Antibody Fv variants against a Coprococcus HPr family phosphocarrier protein

The target is an HPr family phosphocarrier protein from Coprococcus: MVERKVKVAIPCGIHIRPAGIISHTANGFKADSRIIFGYHVINTASILNLVASGIHCGDIVSVECEGPDEQAALDGITSVLEDSTIQQ

The starting Fv, with its heavy chain (HC) and light chain (LC) each numbered sequentially, is: VH: QVQLVQSGAEVKKPGSSVKVSCKASGGTFDYWFINWVRQAPGQGLEYLGYIYAQDGSARYNQKFKGRVTITADKSTSTAYMELSSLRSEDTAVYYCARGIIWIRNDNDEAYWGQGTMVTVSS VL: DVVMTQSPLSLPVTLGQPASISCRSSQSLYFGDANDNLYWFQQRPGQSPRRLIYSTSNRDSGVPDRFSGSGSGTDFTLKISRVEAEDVGVYYCMQSFLKPPTFGQGTKLEIK

Backbone model:
């Protein structure tokens, strides 16, 4: 398992369009991934969990990935979370 | 009014287990994160772990891996902490608490149980 | 684990005078420009702990405005502008940036 802390740079936070991008990215890997926000554990494959997470731009989260391609999954998901150009 | 009421003091022998209960009232227990923290006599605080009551998922301080189990029973609004293979250094007051870590948009008023003294002696 | 070091460990203060408690982390709690991971707790004699400050500087509900928190990175401070008799107790800092959450060793505030 690999993990990384990420400051979310998506200007609108995790609304439905960013959630779709995150979920699509996560589903492209064999690894299971999740976002940890305080006590909350958010399934990155679930658009509904992502939208309901309450994560805003500037929030600090941890991304955890576990599986054969875990490092690639971590890099991909963190790249989306750090992408300040994503629009709602 | 929200309250967290813990079970009474216990005296245990080394090698045994203890299970402390934490009953919630006056709130929506199912959506709470219940933390467990301990305090040895005359010493500071040590974090054990937490549980989300809704789905029973728990995360633990790695220091206690394999010895601590945290569970919740939604039907009785009660969280439990069980510590196994007790040693004298496990002698402490054990607290349950809601709202140790603050999260935006959680209705996260902080509440602590009264504490449960667990004494481990031969 | 992140080690939180408090100073002083014992703090005698005259009623009505200011008090200052230092907390230093073994690793930076600063990530980018955010500092949301530092807390202060108060434990009055014979009582359970109480959260005073979250996110470095935000007072919890019902906490008097004579309490203030500040700091960033590795260095954090709790200040009491005018100590009252009810402020007697032990104060703990806590970090939640890296798992597990860890507490400082405590600062015992006493009236001299």

All structures and changes in binding described here are computed predictions, and none has been measured.

The first mutant carries HC I103E in CDR-H3, where the isoleucine lies against target G38, Y39 and H40. It ranks far lower than the starting Fv, which remains the working design. The mutant cannot be placed reliably on the target. In this background, the glutamate may fail to repay the cost of taking a charge out of water.

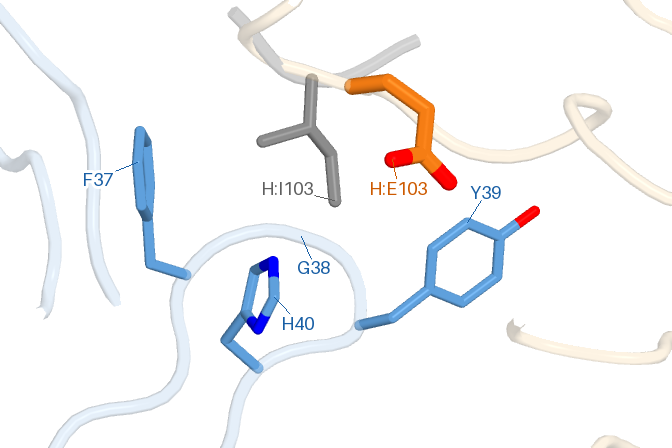
HC I103E overlaid on the earlier pose near target G38, Y39 and H40, with the old side chain gray, the new one orange and target residues blue. Dashes in these pictures mark polar contacts in a single prediction; the text follows the consensus of the predictions, so the two can differ.

LC F97W and L98H change neighboring positions in CDR-L3. F97 rests against target K5 and hydrogen bonds to it through the backbone, while L98 only grazes that lysine. Predicted affinity is much lower, and both substitutions are dropped. No dependable binding geometry emerges. The larger indole could crowd K5, or the histidine could unsettle the loop.

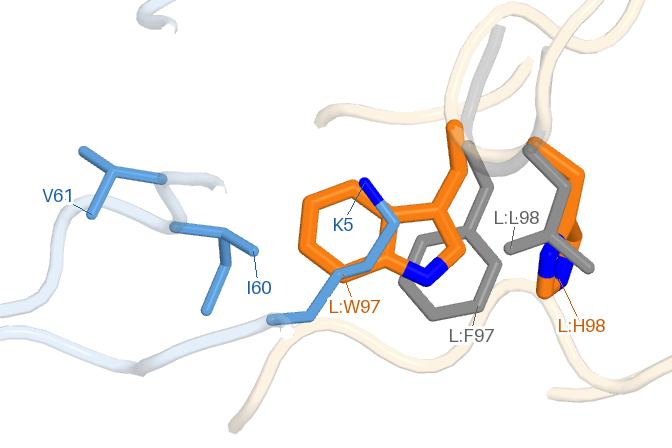
LC F97W and L98H overlaid on the earlier pose, beside target K5, I60 and V61.

HC Y50W in CDR-H2 is paired with HC R104Q in CDR-H3. Y50 contacts target Y39 and hydrogen bonds to its backbone. R104 forms a salt bridge with target D59 and hydrogen bonds to H56 and the G54 backbone. The pair ranks far lower than the working design, and its placement is uncertain. Glutamine cannot keep the salt bridge and tryptophan lacks the tyrosine hydroxyl, so either loss could be responsible.

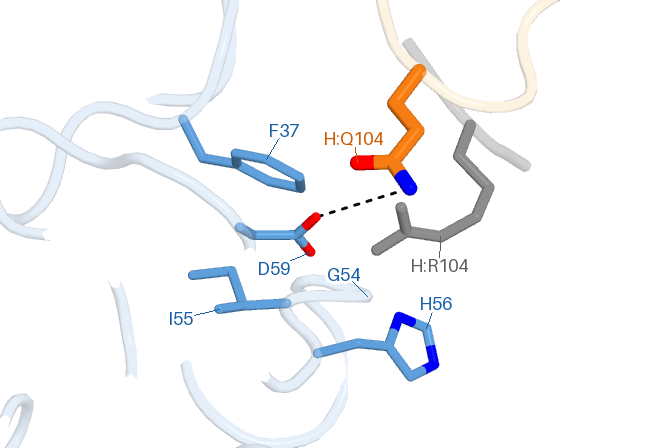
HC R104Q with target G54, H56 and D59.

HC G99L adds a side chain at the base of CDR-H3, where the glycine makes only marginal contact with target Y39. The result is a much lower predicted affinity, so glycine stays. There is no trustworthy model of the new contacts. The space beside Y39 may be too small for leucine, or the loop may need glycine's backbone freedom.

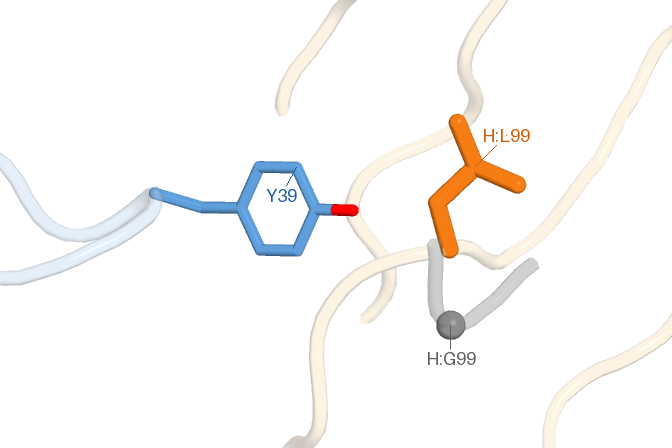
HC G99L overlaid on the earlier pose, next to target Y39.

LC P101W replaces a CDR-L3 proline that has no consistent contact with the target. This mutant ranks higher and becomes the working design. The tryptophan lies against target Y39, and HC I101 gains contact with target G38, while LC K99 loses its salt bridges to target E3 and E64. Fuller enclosure of the Y39 loop plausibly outweighs the lost charge pairs.

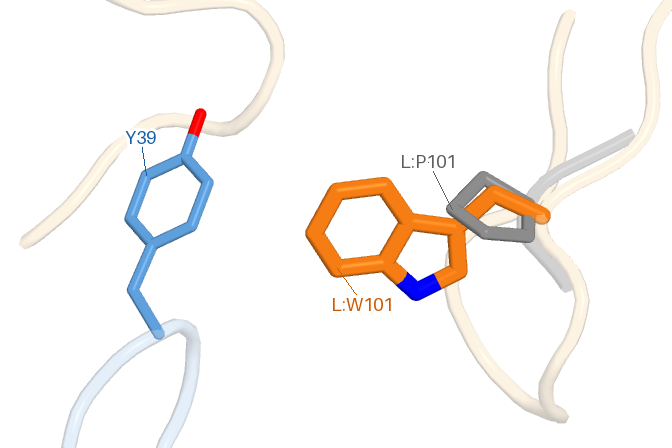
LC P101W with target Y39.

In CDR-H1, HC F33Y and N35Y are made together. F33 sits against target Y39 and H40, and N35 both touches Y39 and hydrogen bonds to it. Predicted affinity is far lower than for the working design, and the complex is too uncertain to read. Replacing a small amide with a ring may crowd Y39, although the added hydroxyl at HC 33 could also contribute.

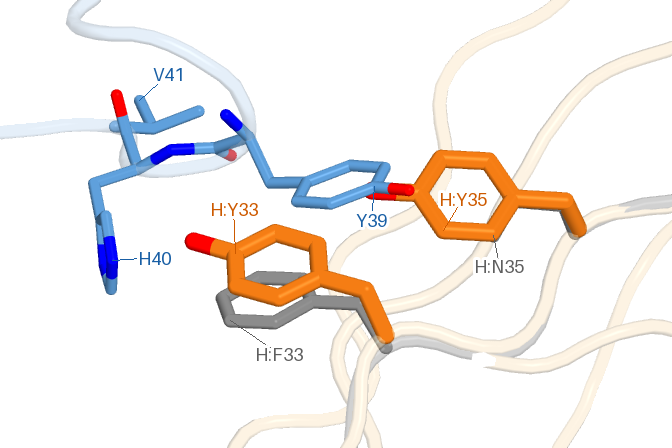
HC F33Y and N35Y overlaid on the earlier pose, with target Y39, H40 and V41.

The next mutant combines HC N35G with HC R59T. N35 hydrogen bonds to target Y39, and R59, in CDR-H2, makes a salt bridge with target E64. It ranks much lower and is set aside. Although no reliable structure results, glycine has no side chain to offer Y39 and threonine has no charge to offer E64, so the penalty may come from either site or both.

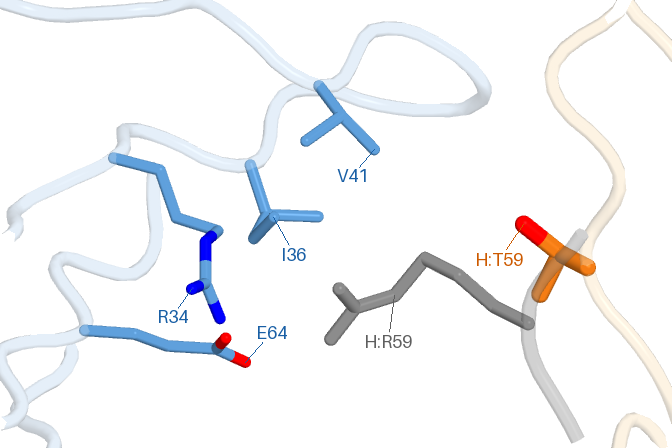
HC R59T with target R34, I36, V41 and E64.

HC I101F and LC F31Y alter CDR-H3 and CDR-L1. HC I101 touches target G38 and Y39, with a backbone hydrogen bond to Y39, and LC F31 covers target K5, V6, K7 and I60. Together they give a far lower predicted affinity, and neither is kept. The prediction settles on no clear arrangement, so contacts cannot show whether the added bulk or the added hydroxyl matters more.

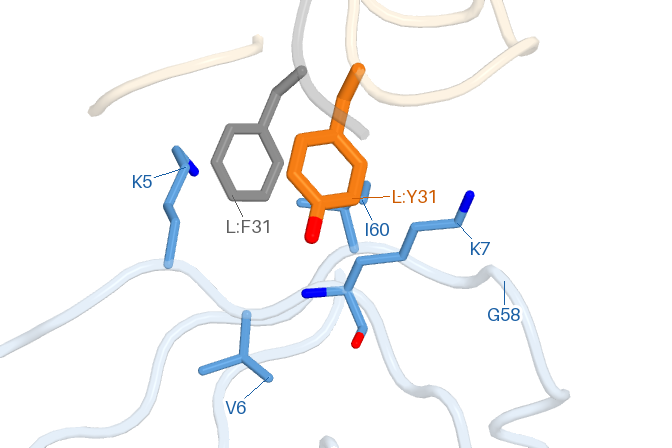
LC F31Y overlaid on the earlier pose, near target K5, V6, K7 and I60.

LC A34V and N37Y both fall in CDR-L1, where A34 touches target I60 and N37 has no persistent partner on the target. Predicted affinity is higher, and both substitutions join the working design. V34 keeps the contact with I60, and Y37 brushes the same residue. Elsewhere, HC I103 loses contact with target Y39, and LC F31 with target K7. More nonpolar surface around I60 is a reasonable explanation, but neither substitution can be credited alone.

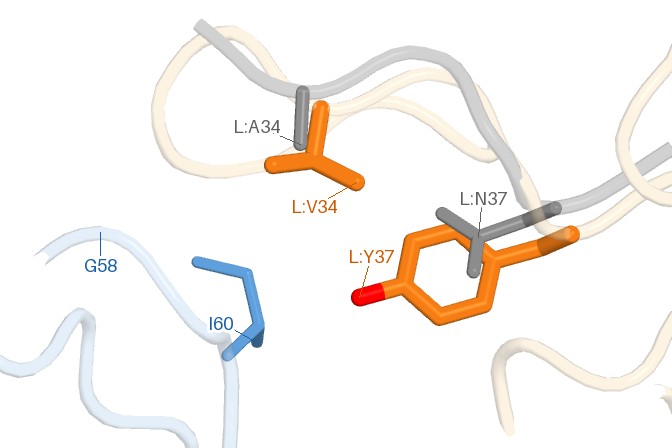
LC A34V and N37Y with target G58 and I60.

HC R59S changes only the CDR-H2 arginine that pairs with target E64. It ranks lower, so the arginine is retained. Serine makes no lasting contact with the target, probably because it is too short to reach. This suggests that the salt bridge contributes to predicted affinity, in line with the earlier mutant that carries threonine here.

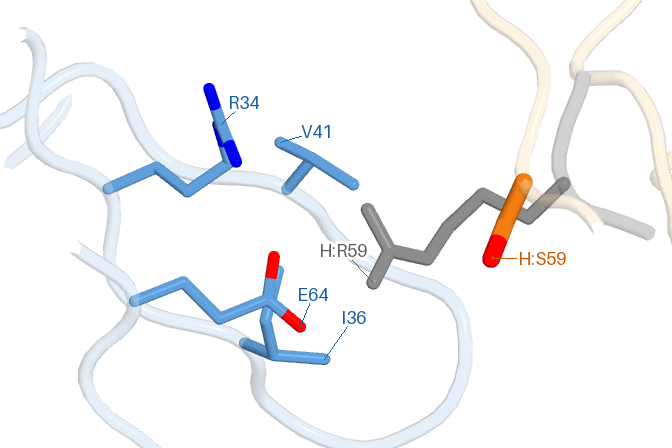
HC R59S with target R34, I36, V41 and E64.

HC I103E is next combined with LC W101L. In the working design, HC I103 touches target G38 and LC W101 lies against target Y39. The combination ranks higher, and both substitutions are carried forward. E103 rests against Y39 and hydrogen bonds to its backbone and to target H40. L101 has no stable target contact, and HC D106 loses its hydrogen bond to H40. Since I103E alone ranks far lower in the starting Fv, its effect appears to depend on its surroundings. The changed light chain may let the glutamate reach polar partners, though the contacts do not show how, and the leucine's share of the gain is unknown.

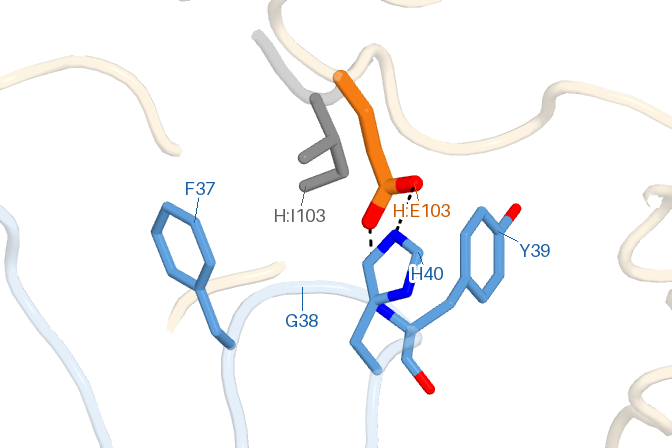
HC I103E with target F37, G38, Y39 and H40.

Within CDR-H3, HC G99R is made with HC E103Y. G99 lies just within reach of target Y39, while E103 hydrogen bonds to target H40 and the Y39 backbone. Predicted affinity is much lower, and the mutant has no well-defined position on the target. Arginine, like leucine before it, may not fit at HC 99, and tyrosine may be unable to reproduce the glutamate's hydrogen bonds.

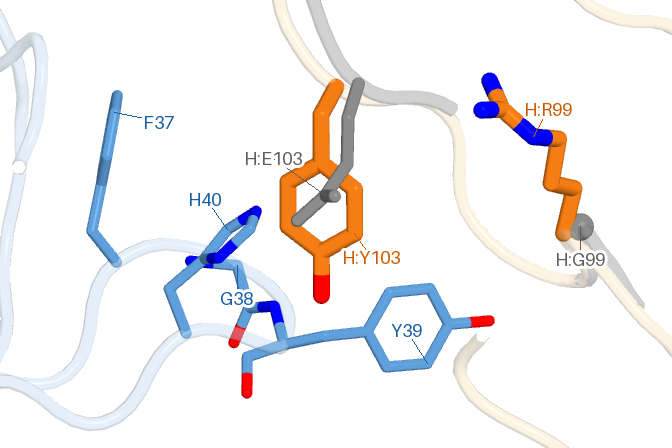
HC G99R and E103Y overlaid on the earlier pose, near target G38, Y39 and H40.

LC F31Y and F97Y each add a hydroxyl to an interface ring. F31 contacts target K5, V6 and I60, and F97 meets K5 through both packing and a backbone hydrogen bond. The mutant ranks lower, leaving both phenylalanines in place. The tyrosines keep these contacts, and Y31 even adds a hydrogen bond to the K5 backbone, so the contacts do not explain the drop. One possibility is the cost of partly burying a hydroxyl.

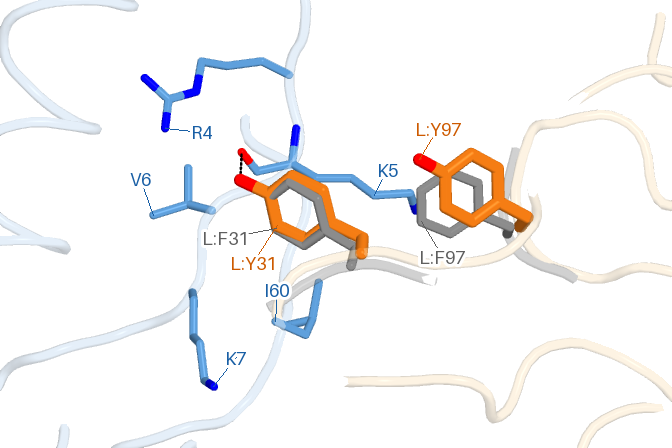
LC F31Y and F97Y with target K5, V6, K7 and I60.

HC I101F is then made alone, at the CDR-H3 isoleucine that touches target G38 and Y39. Its predicted affinity is lower than that of the working design. Phenylalanine touches the same residues and preserves the backbone hydrogen bond to Y39, leaving no lost contact to blame. The smaller, branched isoleucine may simply match the shape of this loop better.

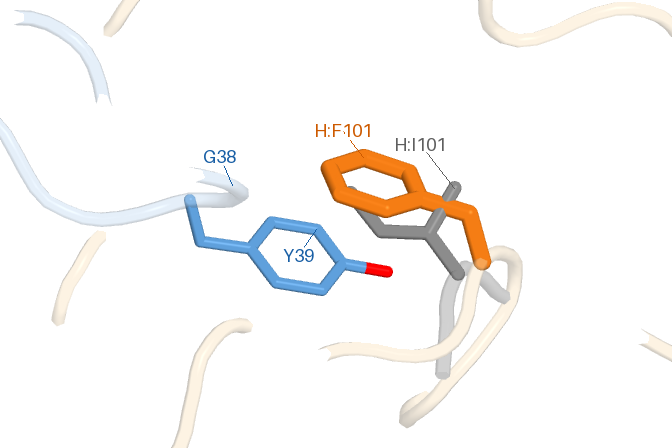
HC I101F with target G38 and Y39.

HC R104L is paired with LC F97H. R104 bridges to target D59, lies against H56 and hydrogen bonds to the G54 backbone, while F97 contacts target K5. This mutant ranks far lower, and the working design is unchanged. Its contacts cannot be assigned with confidence. Leucine, like glutamine earlier, removes the charge facing D59, and histidine may be a poorer partner for the nonpolar stem of K5.

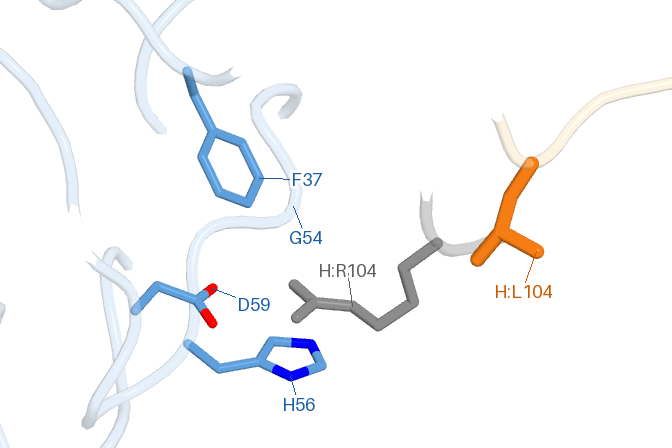
HC R104L overlaid on the earlier pose, with target F37, G54, H56 and D59.

The best design overall carries HC I103E and LC A34V, N37Y and P101L. It ranks far higher than the starting Fv, and its interface is predicted with moderate confidence. Its sequence is: VH: QVQLVQSGAEVKKPGSSVKVSCKASGGTFDYWFINWVRQAPGQGLEYLGYIYAQDGSARYNQKFKGRVTITADKSTSTAYMELSSLRSEDTAVYYCARGIIWERNDNDEAYWGQGTMVTVSS VL: DVVMTQSPLSLPVTLGQPASISCRSSQSLYFGDVNDYLYWFQQRPGQSPRRLIYSTSNRDSGVPDRFSGSGSGTDFTLKISRVEAEDVGVYYCMQSFLKPLTFGQGTKLEIK

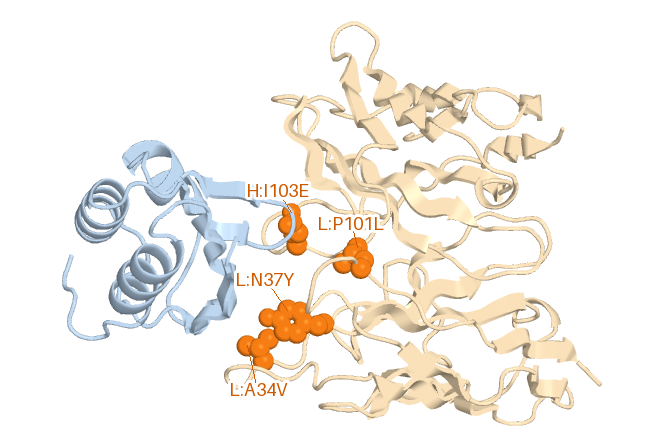
The whole final complex, with the target pale blue, the binder pale orange and side chains that differ from the start as orange spheres.

The predictions favor a binder that surrounds target Y39 and its neighbors G38 and H40. That means aromatic rings at HC 33 and 50, a small hydrogen-bonding amide at HC 35, glycine at HC 99, and backbone hydrogen bonds from HC 100 and 101, with isoleucine preferred to phenylalanine at the latter. Glutamate at HC 103 is favored only in the mutant that also carries LC V34, Y37 and L101. At LC 101, tryptophan ranks above proline, while leucine is supported only alongside that glutamate.

Around this center, the predictions favor arginines at HC 59 and 104 facing target E64 and D59. LC D33 pairs with target K7, though it is never varied. The target surface formed by K5, V6 and I60 suits largely nonpolar partners: phenylalanines at LC 31 and 97, and valine at LC 34 together with tyrosine at LC 37.

The changes to avoid are extra bulk at HC 35, 99 or 101, loss of either arginine, and larger or more polar rings at LC 31 and 97. Single substitutions support this advice at HC 59, 99 and 101, while at the other positions it rests on paired changes and is less certain.